# Fitting an antibody to IbaG

How can an antibody cover a surface that mixes nonpolar patches with charged side chains and exposed backbone? This site on IbaG, an acid stress protein from Betaproteobacteria, poses that problem: burying carbon is favorable, but polar groups taken out of water need new partners.

Target sequence: MTAEQLRSLIAAGLPCEHLDVSGDGRHWYATVVSPAFEGKRPVQRHQMVYATLGQRLHTDEVHALSMKTLTPAEWRAQAESARG

Starting antibody Fv: VH: EVQLLESGGGLVQPGGSLRLSCAASGFISDLSAVSWVRQAPGKGLEWVSSIFVFNGLTYYADSVKGRFTISRDNSKNTLYLQMNSLRAEDTAVYYCAREEYDKKYYSTTMDVWGQGTTVTVSS VL: QAVLTQPASLSASPGASASLTCTLRSGFRVSNYVIYWYQQKPGSPPQYLLRYLSDSNKQQGSGVPSRFSGSKDASANAGILLISGLQSEDEADYYCMIVDFGDRVFGGGTKLTVL

Here is the predicted structure of the unmutated complex.
Amino acid sequence: MTAEQLRSLIAAGLPCEHLDVSGDGRHWYATVVSPAFEGKRPVQRHQMVYATLGQRLHTDEVHALSMKTLTPAEWRAQAESARG
Amino acid sequence: EVQLLESGGGLVQPGGSLRLSCAASGFISDLSAVSWVRQAPGKGLEWVSSIFVFNGLTYYADSVKGRFTISRDNSKNTLYLQMNSLRAEDTAVYYCAREEYDKKYYSTTMDVWGQGTTVTVSS
Amino acid sequence: QAVLTQPASLSASPGASASLTCTLRSGFRVSNYVIYWYQQKPGSPPQYLLRYLSDSNKQQGSGVPSRFSGSKDASANAGILLISGLQSEDEADYYCMIVDFGDRVFGGGTKLTVL
Repeated sequence: MTAEQLRSLIAAGLPCEHLDVSGDGRHWYATVVSPAFEGKRPVQRHQMVYATLGQRLHTDEVHALSMKTLTPAEWRAQAESARG
Repeated sequence: EVQLLESGGGLVQPGGSLRLSCAASGFISDLSAVSWVRQAPGKGLEWVSSIFVFNGLTYYADSVKGRFTISRDNSKNTLYLQMNSLRAEDTAVYYCAREEYDKKYYSTTMDVWGQGTTVTVSS
Repeated sequence: QAVLTQPASLSASPGASASLTCTLRSGFRVSNYVIYWYQQKPGSPPQYLLRYLSDSNKQQGSGVPSRFSGSKDASANAGILLISGLQSEDEADYYCMIVDFGDRVFGGGTKLTVL
């Protein structure tokens, strides 16, 4: 599985303002920016992302997925600080 | 570039079965999904089922779960919809549509549609 | 379950603007969804028009005139398709759609008449 394939699954299940996925084919790193995360705790946000991938991704195709899960407001706040 | 052509529609009795085909001309990328969408006479669009190309992940509308099966033959670039236990309310034009992933906008869109095939379920 | 409601019909004059609404059921917030729009003319399959998540994340379909645009009205909990400078060829059925965890949900459609 490629990073682009993983991006396409996440994007198909969650509305994303921004989505970045990188990794080596087994260990993945994602930044997921979605308005659907508003009012959700980090564990809930992670569960929402995992729901887009189906259960089999825990066994063979995605060994580990590290996530940053942000609302658009949180992401803009980070971007403004980085420009600073 | 990509064209889709549905076939296999016809007249069938309630409780019967029918298999629809959707043949694609042109390249369907691994990042695509392919979907069936139906339209009953004089009514609106209703999504039926989708399948992701690269991993075969499927989704079904509640109205067809357990009765319909979506599948794909990679060697023939063809999508199928096996319809079992057909009911009068399944009467519709059935379209297939390609959902192309757009990396720039982080979304998929039904950007190519076939012309449809008609299924009539009637005694 | 998510439900999208559209008015059954709308009429407008050539050269005017039409604002087509797509209202999301109570308990679902329009800000949380990408709103997709499709046009269907009689005897033809639907065609993709555009999608709208936000002003910074929206896309016009290939070959779709710029007089078609999308937006949202948060107070009405609705997606909006605006068609300005109406032409006779804009007479069609218009459908909105969302994706809710893999499920595609269409609105009932609006028949736009240009008189």

All structures and outcomes here come from computation, not from laboratory measurement. Binder residues carry H: for the heavy chain or L: for the light chain, numbered sequentially along each, and target residues have no prefix. Each candidate is compared with the parent, the best design so far.

## N to Q at position L:32

What does lengthening this amide do? The modelled interface improves, and the candidate becomes the parent. L:N32 only rests against A36, whereas L:Q32 touches P35 and A36 and hydrogen-bonds to the backbone of P35 and E38. The extra methylene probably brings those backbone groups within reach.

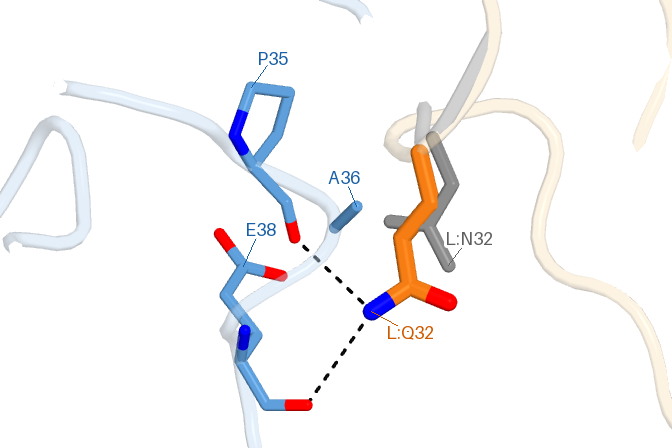
N to Q at position L:32, with the old side chain gray, the new one orange, and target residues P35, A36 and E38 blue. Only one of the repeated predictions is pictured each time, with dashes for its possible hydrogen bonds; a bond that most other predictions lack is treated as absent in the text.

## N to H at position L:57

How does a ring compare with an amide here? The modelled interface deteriorates, so the parent stays. L:N57 hydrogen-bonds to the backbone of C16. Histidine instead lies against E17 and bonds to its backbone, while L:S54 loses its bond to E17. The bulkier ring may disturb this small polar network.

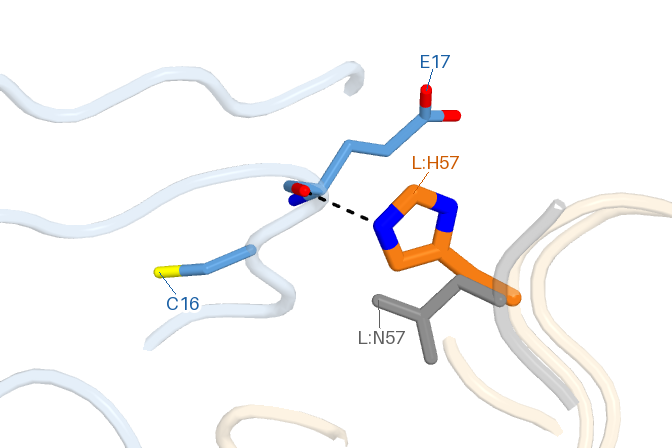
N to H at position L:57, beside target C16 and E17.

## Y to T at position H:101

What follows when threonine replaces this tyrosine? The modelled interface deteriorates sharply, and tyrosine stays. H:Y101 lies along a target helix, touching E4, R7, S8 and A11. A short, branched side chain probably cannot span that surface, though the candidate's pose is too uncertain to assign contacts.

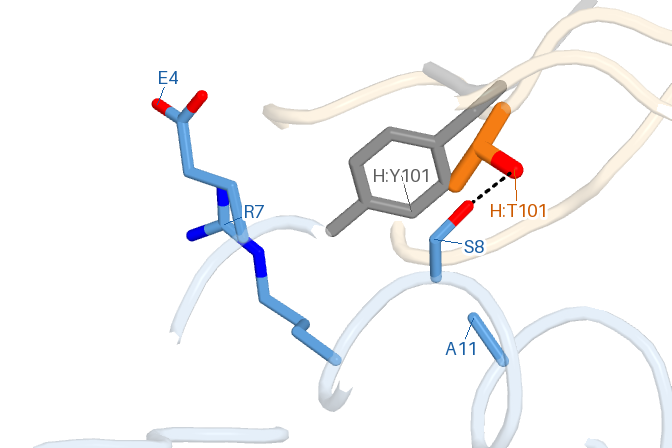
Y to T at position H:101, beside target E4, R7, S8 and A11.

## Y to R at position H:101

How does arginine fare in the same place? Again the modelled interface deteriorates greatly, and the candidate is dropped. Arginine is long enough to reach along the helix, but it lacks the aromatic ring and might be repelled by R7. Without a reliable pose, that remains conjecture.

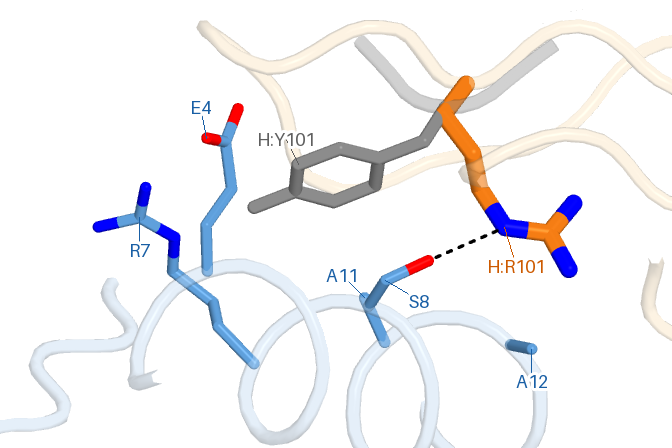
Y to R at position H:101, beside target E4, R7, S8, A11 and A12.

## S to K at position L:56

What does a positive charge near E17 do? The modelled interface is essentially unchanged, and the parent stands. L:S56 hydrogen-bonds to E17, while lysine finds no lasting partner on the target. The serine's bond seems dispensable, and nearby opposite charges need not pair.

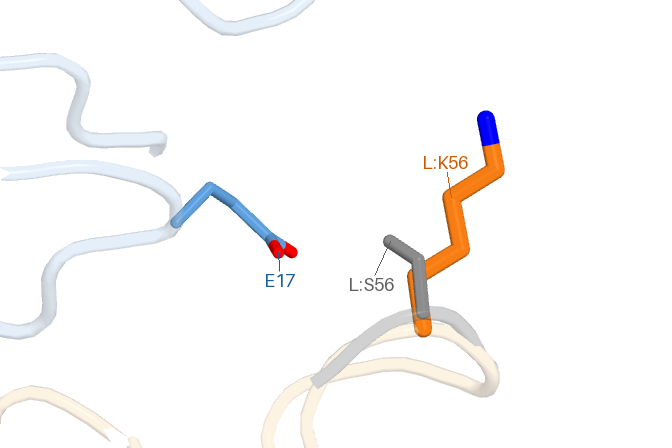
S to K at position L:56, beside target E17.

## A to L at position H:33

What comes of a larger nonpolar side chain here? This replacement improves the modelled interface and is carried forward. H:A33 makes no consistent target contact, but leucine reaches A12, and L:R104 gains a hydrogen bond to that residue's backbone. Leucine plausibly fills space left beside the target's small methyl group.

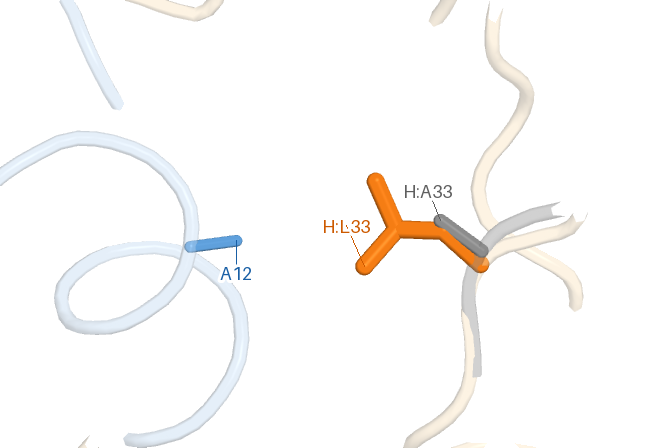
A to L at position H:33, beside target A12.

## S to Y at position L:56

Does tyrosine in place of this serine matter? The modelled interface stays about level, so serine remains. In the current parent L:S56 only grazes E17, and tyrosine does no more, suggesting a peripheral position where added bulk goes unused.

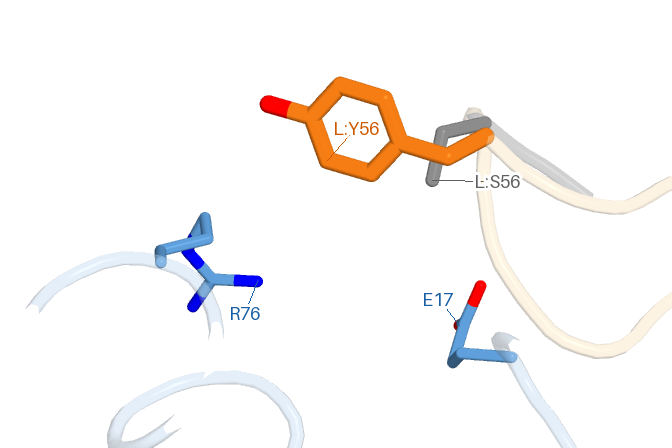
S to Y at position L:56, with target E17 and R76.

## Y to Q at position H:101

How does a neutral amide serve against the helix? The modelled interface deteriorates, and glutamine is set aside. Tyrosine covers R7, S8 and A11, of which glutamine keeps only S8. H:L33 also loses A12. H:K103 gains a salt bridge to E4, apparently too little to repay the lost packing.

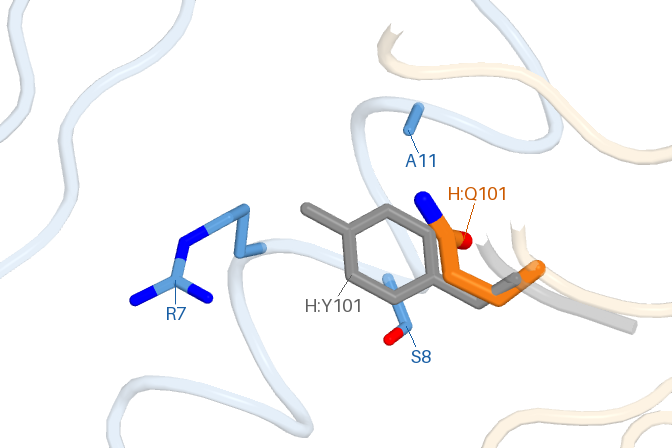
Y to Q at position H:101, beside target R7, S8 and A11.

## Y to H at position L:33

What happens when this aromatic ring shrinks? Little changes in the modelled interface, and the parent is kept. Neither residue stays in contact with the target, which probably explains the indifference.

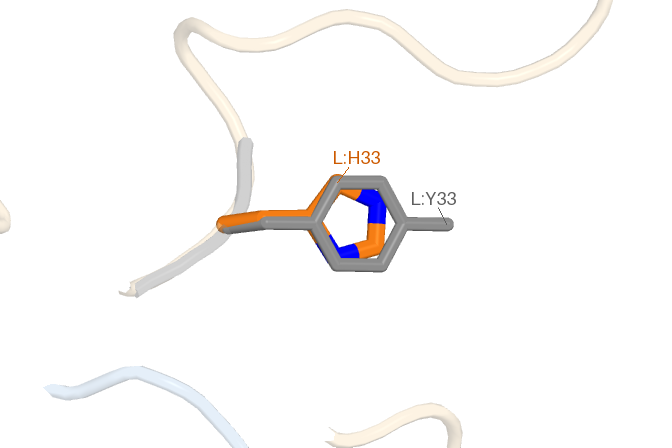
Y to H at position L:33, with no target residue near enough to draw.

## F to W at position H:52

What happens when this aromatic ring grows? The modelled interface deteriorates severely, so phenylalanine stays. H:F52 sits against L9 and A12, whereas tryptophan meets P15 instead. Elsewhere H:L31 loses S8, H:L33 loses A12 and L:F101 loses M48. Such scattered losses suggest that the larger ring does not fit and shifts the whole binder.

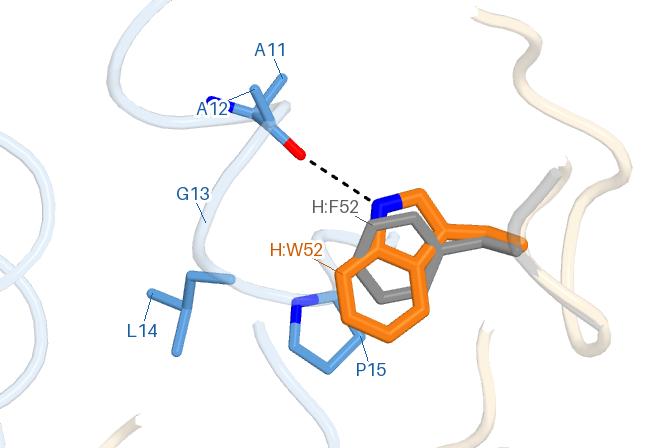
F to W at position H:52, with the old binder laid onto the new pose, beside target A11, A12, G13, L14 and P15.

## Y to E at position H:101

What does a negative charge next to R7 bring? The modelled interface deteriorates, leaving the parent in place. Glutamate keeps tyrosine's contacts with R7, S8 and A11 and adds a salt bridge to R7, while H:K103 pairs with E4 and touches R7. These contacts do not explain the decline. Perhaps exposed salt bridges repay less than a broad ring does.

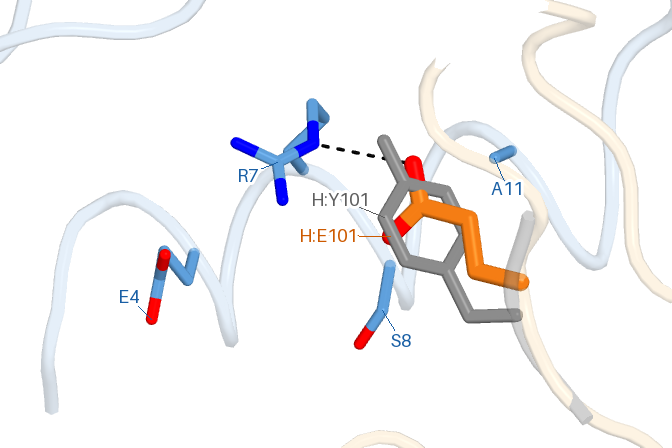
Y to E at position H:101, beside target E4, R7, S8 and A11.

## Q to W at position L:32

How does tryptophan compare with this glutamine? The modelled interface is much the same, and glutamine is retained. Tryptophan keeps the contact with A36 but gives up both the packing and the backbone hydrogen bond at P35. Its larger nonpolar face may make up the difference.

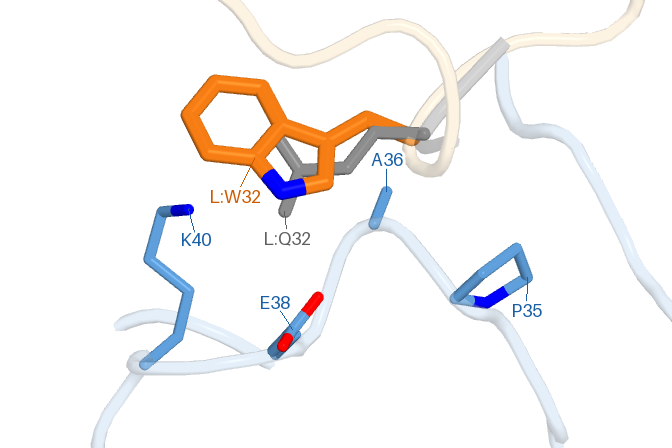
Q to W at position L:32, beside target P35, A36, E38 and K40.

## V to A at position L:34

What does trimming this valine do? The modelled interface improves, making this candidate the parent. Valine presses against P15, which alanine only brushes. Meanwhile L:L53 gains contact with P15, L:Q32 bonds to the backbone of A36, and L:S56 bonds to E17. Less bulk may let the neighboring light-chain residues settle closer.

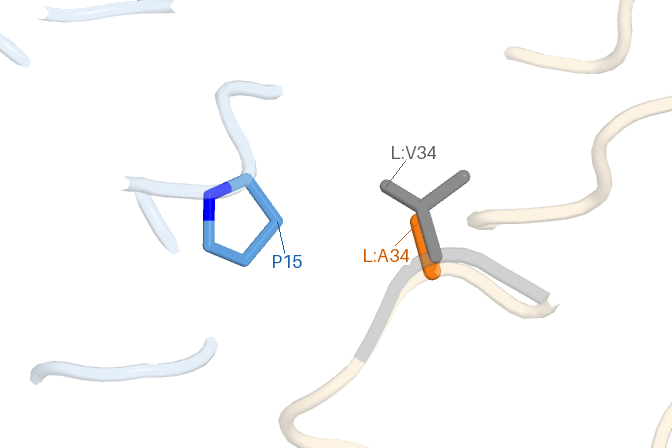
V to A at position L:34, beside target P15.

## F to I at position L:101

How does a branched hydrocarbon compare with this ring? The modelled interface holds roughly steady, and phenylalanine stays. L:F101 touches M48. Isoleucine also reaches L14 and A51, and its backbone and that of L:G102 hydrogen-bond to the backbone of G13. Why these additions bring no gain is unclear.

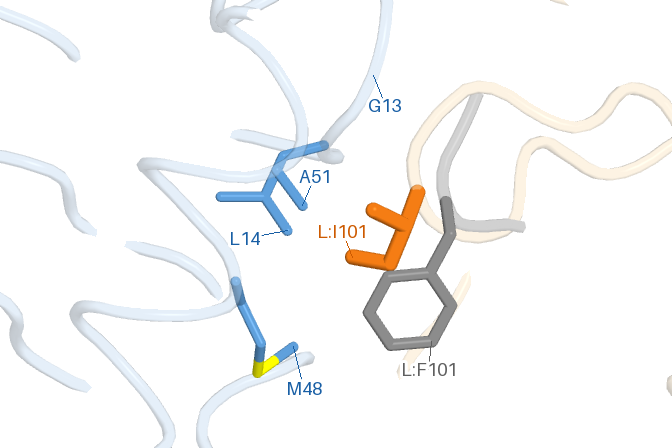
F to I at position L:101, beside target G13, L14, M48 and A51.

## Y to K at position H:59

What results from exchanging this tyrosine for lysine? The modelled interface shows no clear change, so the parent continues. The hydrogen bond from H:Y59 to the backbone of T52 disappears, lysine makes no persistent contact, and H:L33 loses A12. The contacts do not reveal why these losses are tolerated.

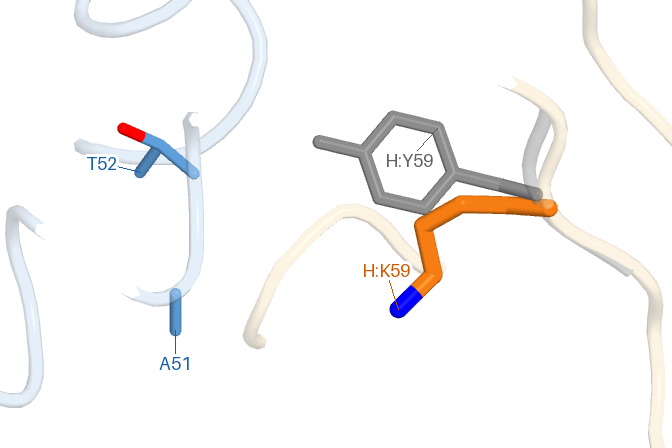
Y to K at position H:59, beside target A51 and T52.

## T to Y at position H:108

What does an aromatic ring do in place of this threonine? The modelled interface deteriorates, and threonine is kept. H:T108 touches A12. Tyrosine reaches both S8 and A12, but H:L31 loses S8, H:L33 loses A12 and H:F54 loses M1. The ring seems to crowd other binder residues off the helix.

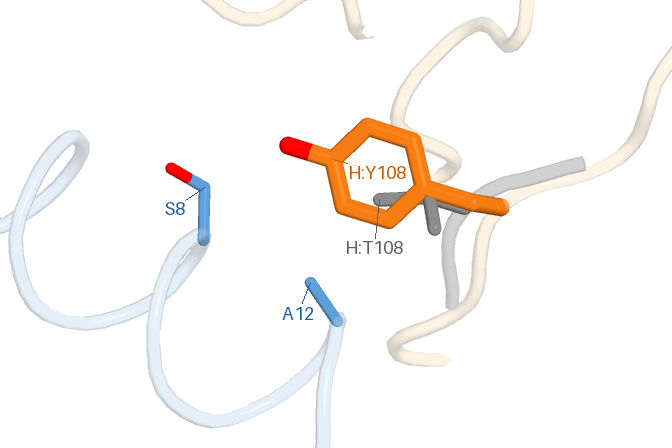
T to Y at position H:108, beside target S8 and A12.

## The resulting design

The best design combines N to Q at position L:32, A to L at position H:33 and V to A at position L:34. Its modelled interface is greatly improved over the start and is predicted with confidence.

Its sequence: VH: EVQLLESGGGLVQPGGSLRLSCAASGFISDLSLVSWVRQAPGKGLEWVSSIFVFNGLTYYADSVKGRFTISRDNSKNTLYLQMNSLRAEDTAVYYCAREEYDKKYYSTTMDVWGQGTTVTVSS VL: QAVLTQPASLSASPGASASLTCTLRSGFRVSQYAIYWYQQKPGSPPQYLLRYLSDSNKQQGSGVPSRFSGSKDASANAGILLISGLQSEDEADYYCMIVDFGDRVFGGGTKLTVL

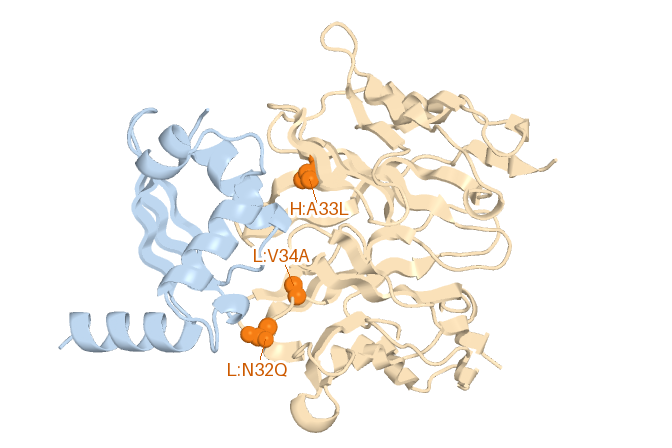
The whole complex, with the target pale blue, the binder pale orange and the side chains that differ from the start as orange spheres.

## What IbaG wants from a binder

The predictions favor closely fitted, largely nonpolar cover for the target's first helix. H:Y101 spans R7, S8 and A11 and outperforms threonine, arginine, glutamine and glutamate. Around A12, the preferred set is phenylalanine at H:52, leucine at H:33 and a compact threonine at H:108. H:L31 and H:F54 extend this cover, and H:Y106 lies across C16 to L19, although none of these is tested by replacement.

On the light chain, the predictions favor a small residue at L:34 beside P15, asparagine at L:57 for the backbone of C16, and more reach at L:32, where glutamine and tryptophan do about equally well. Positions L:33, L:56, L:101 and H:59 tolerate the replacements tried.

The predictions argue against removing the ring at H:101, enlarging H:52 or H:108, or placing histidine at L:57. They also caution against judging a side chain by its own contacts alone, since it may help or hinder the fit of its neighbors.